# Designing a minibinder for the PH domain of human Rho GTPase-activating protein 9

Target sequence: EVEKSGLLNMTKIAQGGRKLRKNWGPSWVVLTGNSLVFYREPPPTAPSSGWGPAGSRPESSVDLRGAALAHGRHLSSRRNVLHIRTIPGHEFLLQSDHETELRAWHRALRTVIE

Starting binder: EIRAKRLEARIPKSKEDELDAIAKRFAKENGVEIDLEYDNDSDGLVEITIRTNSGDEEEAKRLFKEAKKKVEKLKQ

Structure prediction before any mutation:
Amino acid sequence: EVEKSGLLNMTKIAQGGRKLRKNWGPSWVVLTGNSLVFYREPPPTAPSSGWGPAGSRPESSVDLRGAALAHGRHLSSRRNVLHIRTIPGHEFLLQSDHETELRAWHRALRTVIE
Amino acid sequence: EIRAKRLEARIPKSKEDELDAIAKRFAKENGVEIDLEYDNDSDGLVEITIRTNSGDEEEAKRLFKEAKKKVEKLKQ
Repeated sequence: EVEKSGLLNMTKIAQGGRKLRKNWGPSWVVLTGNSLVFYREPPPTAPSSGWGPAGSRPESSVDLRGAALAHGRHLSSRRNVLHIRTIPGHEFLLQSDHETELRAWHRALRTVIE
Repeated sequence: EIRAKRLEARIPKSKEDELDAIAKRFAKENGVEIDLEYDNDSDGLVEITIRTNSGDEEEAKRLFKEAKKKVEKLKQ
């Protein structure tokens, strides 16, 4: 069951604690249960089930249990940024040009994590 | 007090490691912070933010201009 899905800009900033080059790109992001699932391609139309486009496989997923969630203002020059750090040390930023959309994502993620 | 300058440039993929190295050296040598944010789908676009806490406005302007020149040498 999908709690929220939509298009966000995403970059990884650490993998298992190792710092990564910031490389922003669009991702169709799906929040389901205690997981975020990332798809490389945005759907050509909004999917009826909230999952990624028909015929697409997820690029990656992360487990949010025990994760830390915060505003990412100090980690990027972009506006409307969230920072997530998972227990294994994977860190990434989620960003939207639409403040209300990112605030909605913040609330949905807080509900799952906290 | 922090002074900041934001730049954008299009950098060939083959030059990204060189840009990372130049930014790291420039930041260390001049006591500034440089943040690089590449954009995966924008044909080599990189967003560059330079921050300094220098109280001398003219020195900050000189540093921003010098950083821009180094970036210009790598552009597509």

Binding effects are evaluated in silico, so every structure and outcome here is a prediction rather than a measurement.

## Step 1: L36E and Y38W

Do L36E and Y38W affect how the binder binds? They seem to: predicted binding is far weaker than for the parent sequence, meaning the best design so far, which stays unchanged.

Both sit on the binder's second strand. L36 only grazes the target's K22, whereas E36 rests against R21. W38 keeps Y38's packing against target R21 and N23 and its backbone hydrogen bonds with K22 and W24. These contacts don't explain the drop.

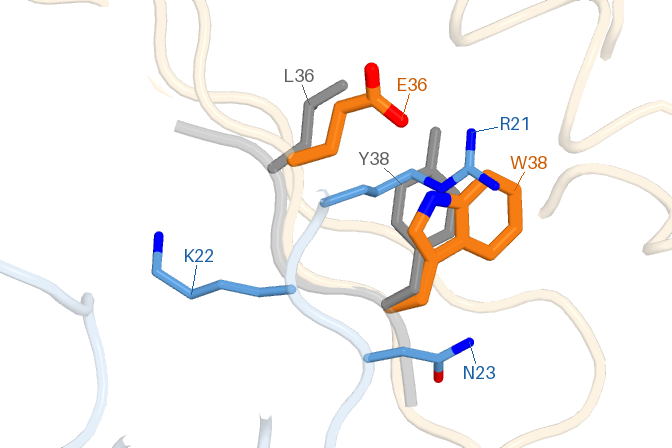
Y38W and L36E beside target R21, K22 and N23, with old side chains gray, new ones orange and target residues blue. Throughout, dashed lines are the polar contacts of just the one model drawn; the description keeps to bonds found in a majority of the models.

## Step 2: E37D and Y38L

Is the E37D, Y38L variant an upgrade or a downgrade? A large predicted downgrade, and it is set aside.

The model cannot place this binder reliably. In the parent sequence, E37 packs against target K22 and S76 and hydrogen-bonds to W24, S76 and S77, including the S77 backbone. The shorter aspartate may not reach these partners, though losing Y38's ring could also matter.

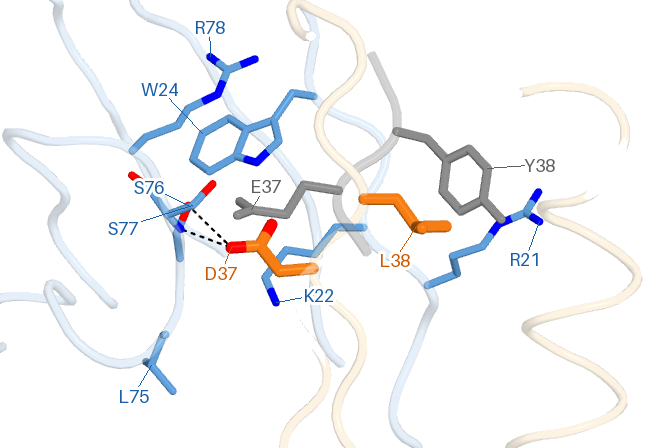
E37D and Y38L with target R21, K22, W24 and L75 to R78.

## Step 3: R6I and E47V

If R6I and E47V are made, does binding suffer? No, it is predicted to improve, and both replacements enter the parent sequence.

R6, on the first strand, brushes target S77, while I6 has no lasting contact. On the third strand, E47 skims target R78 and V47 skims S77. The binder's D35 now also packs against target K22. Isoleucine and valine favor strands and may steady the binder's sheet, but neither can be credited alone.

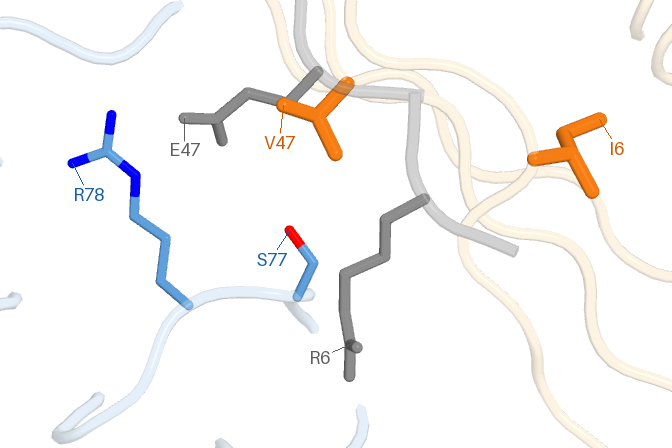
E47V and R6I near target S77 and R78.

## Step 4: E16A and D41V

Could E16A and D41V cost the binder some grip? No, the modelled grip tightens, and both are carried forward.

In the first helix, A16 gives up E16's salt bridge to target R21, so that bridge appears dispensable, perhaps because the binder's D17 and D20 also pair with R21. Loop position 41 lies against target P26 before and after. Valine plausibly suits that nonpolar ring better than aspartate, although the two replacements are not tested separately.

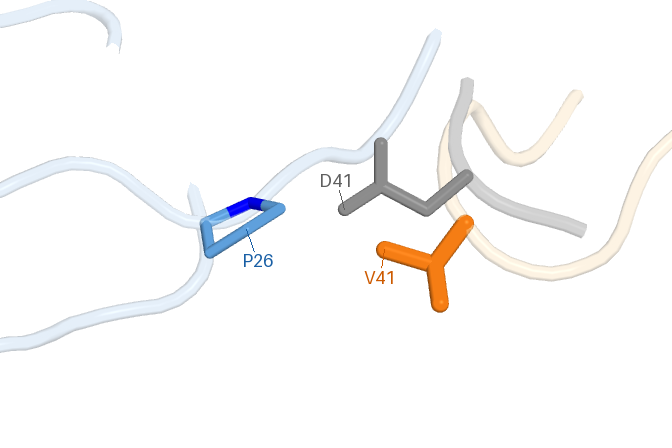
D41V beside target P26.

## Step 5: D20E and E37Q

What do D20E and E37Q mean for target engagement? Probably much weaker engagement, so the parent sequence stands.

No dependable bound structure emerges. Lengthening helix residue D20 may disturb its salt bridge to target R21. Q37 keeps glutamate's length but turns an acceptor oxygen into a donor group, which may mismatch the target's W24, S76 and S77.

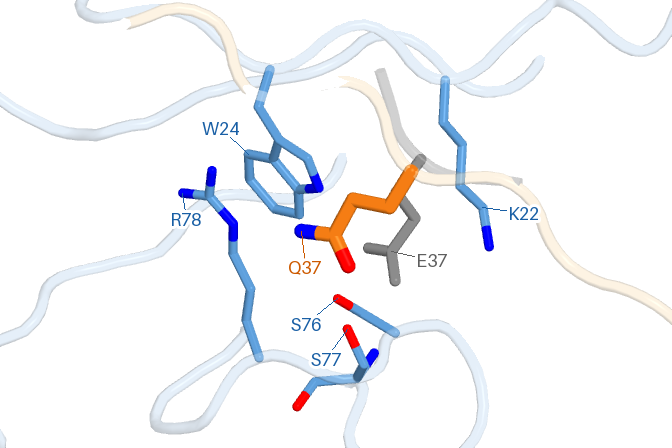
E37Q laid onto the parent's pose, with target K22, W24, S76, S77 and R78.

## Step 6: L36I and E37Q

Do L36I and E37Q make a better binder? No, a far worse one by prediction, and neither is kept.

The binder's placement is again uncertain. L36I only reshapes a side chain that hardly meets target K22, so suspicion falls on E37Q, shared with step 5.

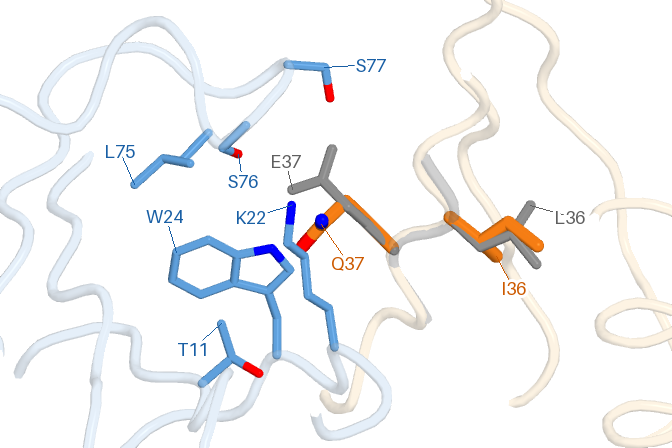
E37Q and L36I laid onto the parent's pose, with target T11, K22, W24 and L75 to S77.

## Step 7: R3L and K24E

Do R3L and K24E affect binding? They don't appear to: the prediction is about the same, and the parent sequence is retained.

Position 3 on the binder's first strand and position 24 on its first helix make no consistent target contact before or after, which probably explains their tolerance.

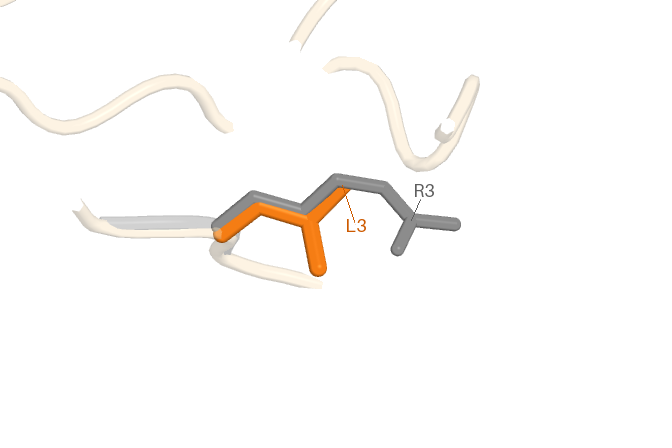
R3L, with no target residue close enough to draw.

## Step 8: L36P and Y38I

Is the L36P, Y38I variant an upgrade or a downgrade? A steep computed downgrade, so it is dropped.

P36 lightly touches target R21 and K22, and I38 retains Y38's contacts. The binder's D20 gains packing against R21, while D35 loses its packing against K22. Proline lacks a backbone NH and may distort the strand that pairs with the target, but the smaller side chain at 38 could contribute too.

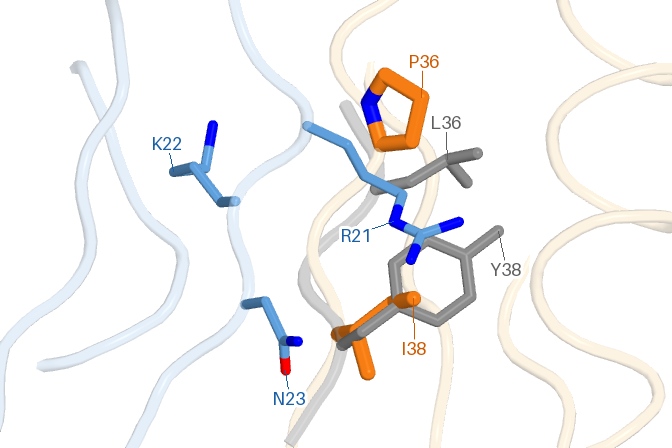
Y38I and L36P beside target R21, K22 and N23.

## Step 9: K13P and E18R

Would binding suffer with K13P and E18R? Yes, it is expected to suffer badly, and the parent sequence stays.

Neither loop position 13 nor helix position 18 steadily touches the target in either form. Elsewhere, the binder's N40 loses its hydrogen bond to target N23, and R3 gains one to target H74. The effect may be indirect: proline could reshape the loop, and arginine adds positive charge near the acids that hold target R21.

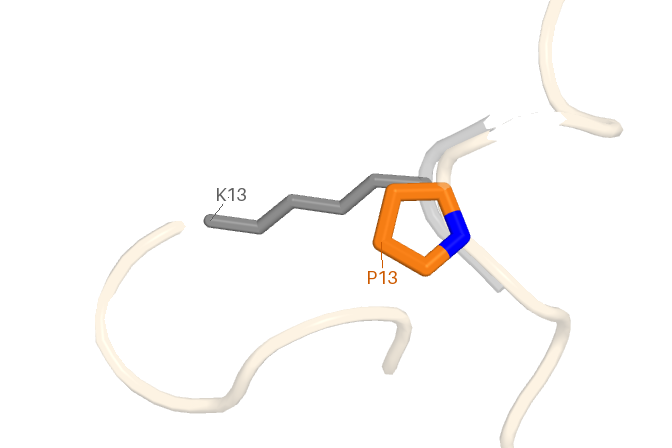
K13P, with no target residue near enough to show.

## Step 10: E37V and N40T

Could E37V and N40T cost the binder some grip? Yes, the predicted grip loosens greatly, and both are discarded.

The model settles on no clear binding mode. Valine's side chain cannot supply E37's hydrogen bonds. Loop residue N40 normally hydrogen-bonds to target N23 and pairs backbones with W24, and the shorter, branched threonine may fit there poorly.

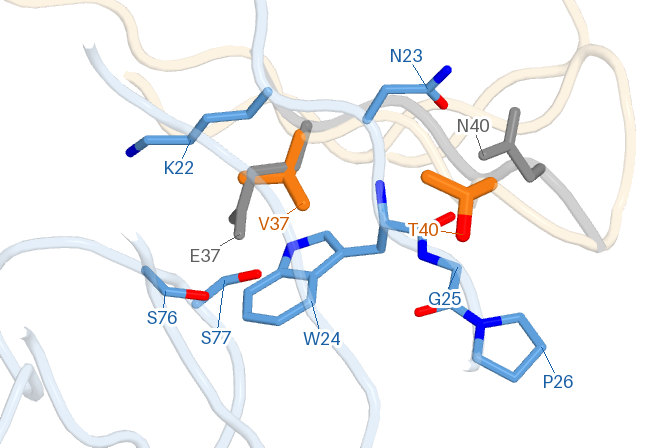
E37V and N40T laid onto the parent's pose, with target K22 to P26, S76 and S77.

## Step 11: Y38F and G44P

What follows for engagement from Y38F and G44P? Probably a sharp decline, leaving the parent sequence in place.

F38 keeps Y38's contacts, and loop position 44 stays clear of the target. The binder loses the packing of D35 against K22 and V41 against P26, while N40 gains packing against N23 and R3 hydrogen-bonds to the backbone of target R73 and S76. Proline may bend the loop away from a shape that glycine allows, though the missing tyrosine hydroxyl may also count.

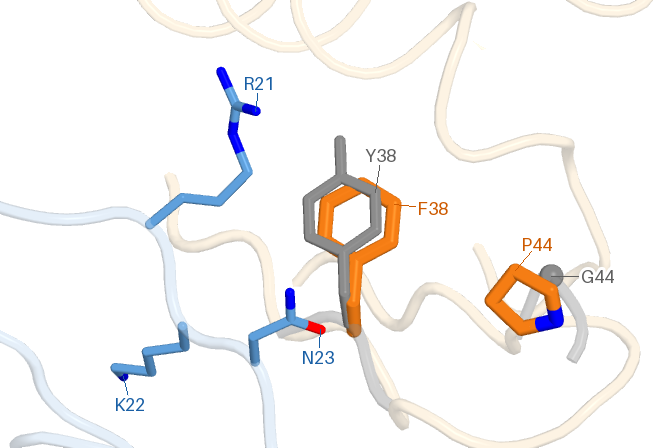
Y38F and G44P with target R21, K22 and N23.

## Step 12: D20N and D35Y

Do D20N and D35Y make a better binder? No, the model predicts a much poorer one, and neither is adopted.

There is no trustworthy bound structure. Helix residue D20 forms a salt bridge with target R21, and strand residue D35 with K22. Both replacements remove a negative charge, suggesting that at least one of these pairings matters.

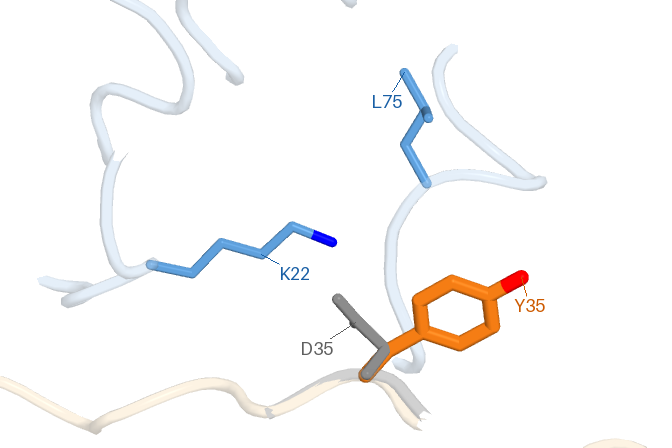
D35Y laid onto the parent's pose, with target K22 and L75.

## Step 13: L36W and E37V

Do L36W and E37V affect binding? They seem to: predicted binding falls sharply, so the parent sequence holds.

As in step 10, a binder with V37 cannot be positioned with confidence. Losing glutamate's bonds to target W24, S76 and S77 is a likely cause, and bulky W36 may also crowd the strand.

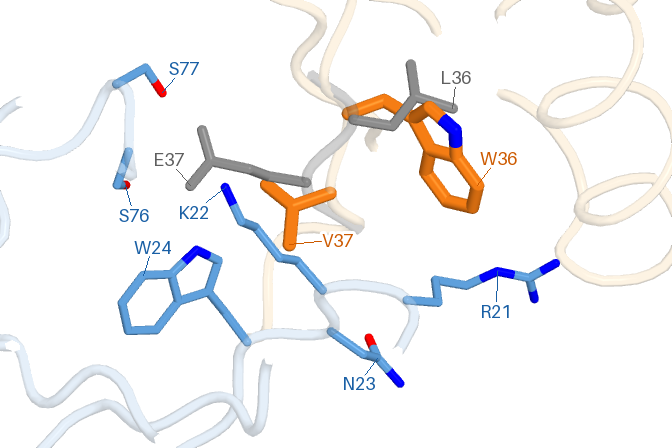
E37V and L36W laid onto the parent's pose, with target R21 to W24, S76 and S77.

## Step 14: D35E and L36I

Is the D35E, L36I variant an upgrade or a downgrade? A predicted downgrade, and it is not kept.

E35 preserves the salt bridge to target K22 but loses D35's packing against it, hinting that length matters alongside charge. I36 grazes K22 as leucine does. Since this variant still docks, E37Q looks more likely to be behind the uncertain placement in step 6.

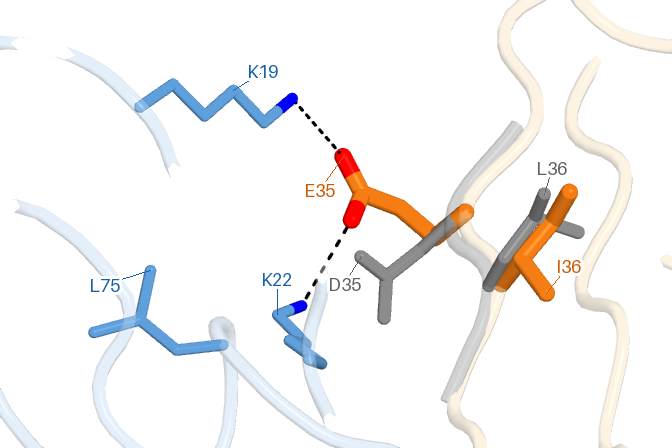
D35E and L36I near target K19, K22 and L75.

## Step 15: Y38F and V41Y

Would binding suffer with Y38F and V41Y? Yes, heavily according to the model, so both are left behind.

F38 retains its contacts with target R21 to W24, and Y41 still lies against P26, so the contacts offer no explanation. Y38F also appears in step 11, which suggests a role for the hydroxyl, although Y41 may simply be too large.

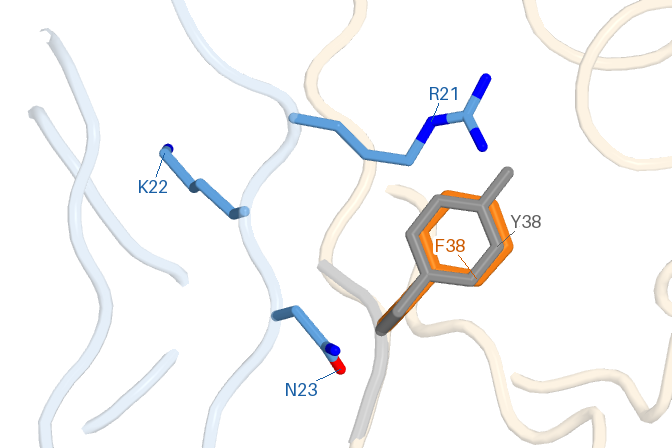
Y38F beside target R21, K22 and N23.

## Step 16: N40D and R51M

Could N40D and R51M cost the binder some grip? No, the computed grip stays about as before, and the parent sequence is unchanged.

D40 has asparagine's shape and keeps both the hydrogen bond to target N23 and the backbone pairing with W24. Position 51, on the third strand, has no regular target contact as either residue.

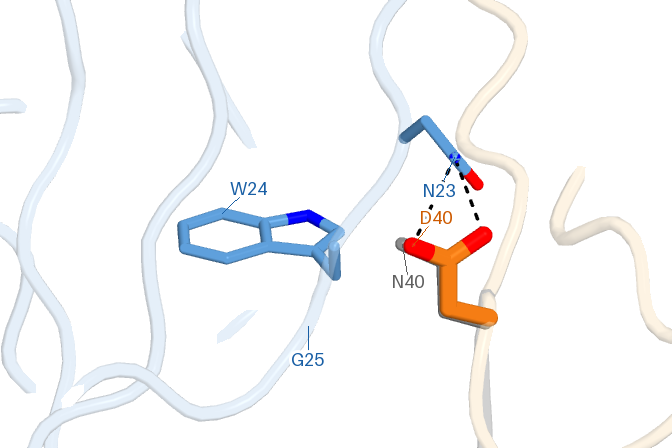
N40D beside target N23, W24 and G25.

## What this target wants

The best design comes from step 4 and carries R6I, E16A, D41V and E47V. It is predicted to bind far better than the starting binder, with a confidently modelled interface.

Final binder: EIRAKILEARIPKSKADELDAIAKRFAKENGVEIDLEYDNVSDGLVVITIRTNSGDEEEAKRLFKEAKKKVEKLKQ

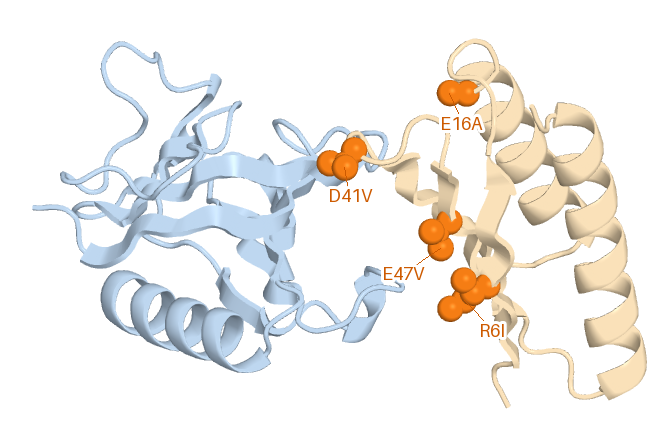
The final complex, with the target pale blue, the binder pale orange and side chains that differ from the start as orange spheres.

The predictions favor a binder whose second strand and following loop pair backbones with target K22 and W24, through positions 38 and 40. They favor glutamate at 37, reaching target W24, S76 and S77, and tyrosine at 38, against R21 and N23. Around this core, aspartates meet the target's positive charges: D17 and D20 at R21, D35 at K22, and D39 at R78. Position 40 accepts asparagine or aspartate. The favored design also has valine at 41 against target P26, and strand-friendly nonpolar residues at 6 and 47.

The predictions argue most strongly against replacing E37, since every such variant loses a reliable pose. They also discourage changing D20, D35, L36 or Y38, and putting proline at 13, 36 or 44. Because all replacements come in pairs, these preferences for single positions remain inferences.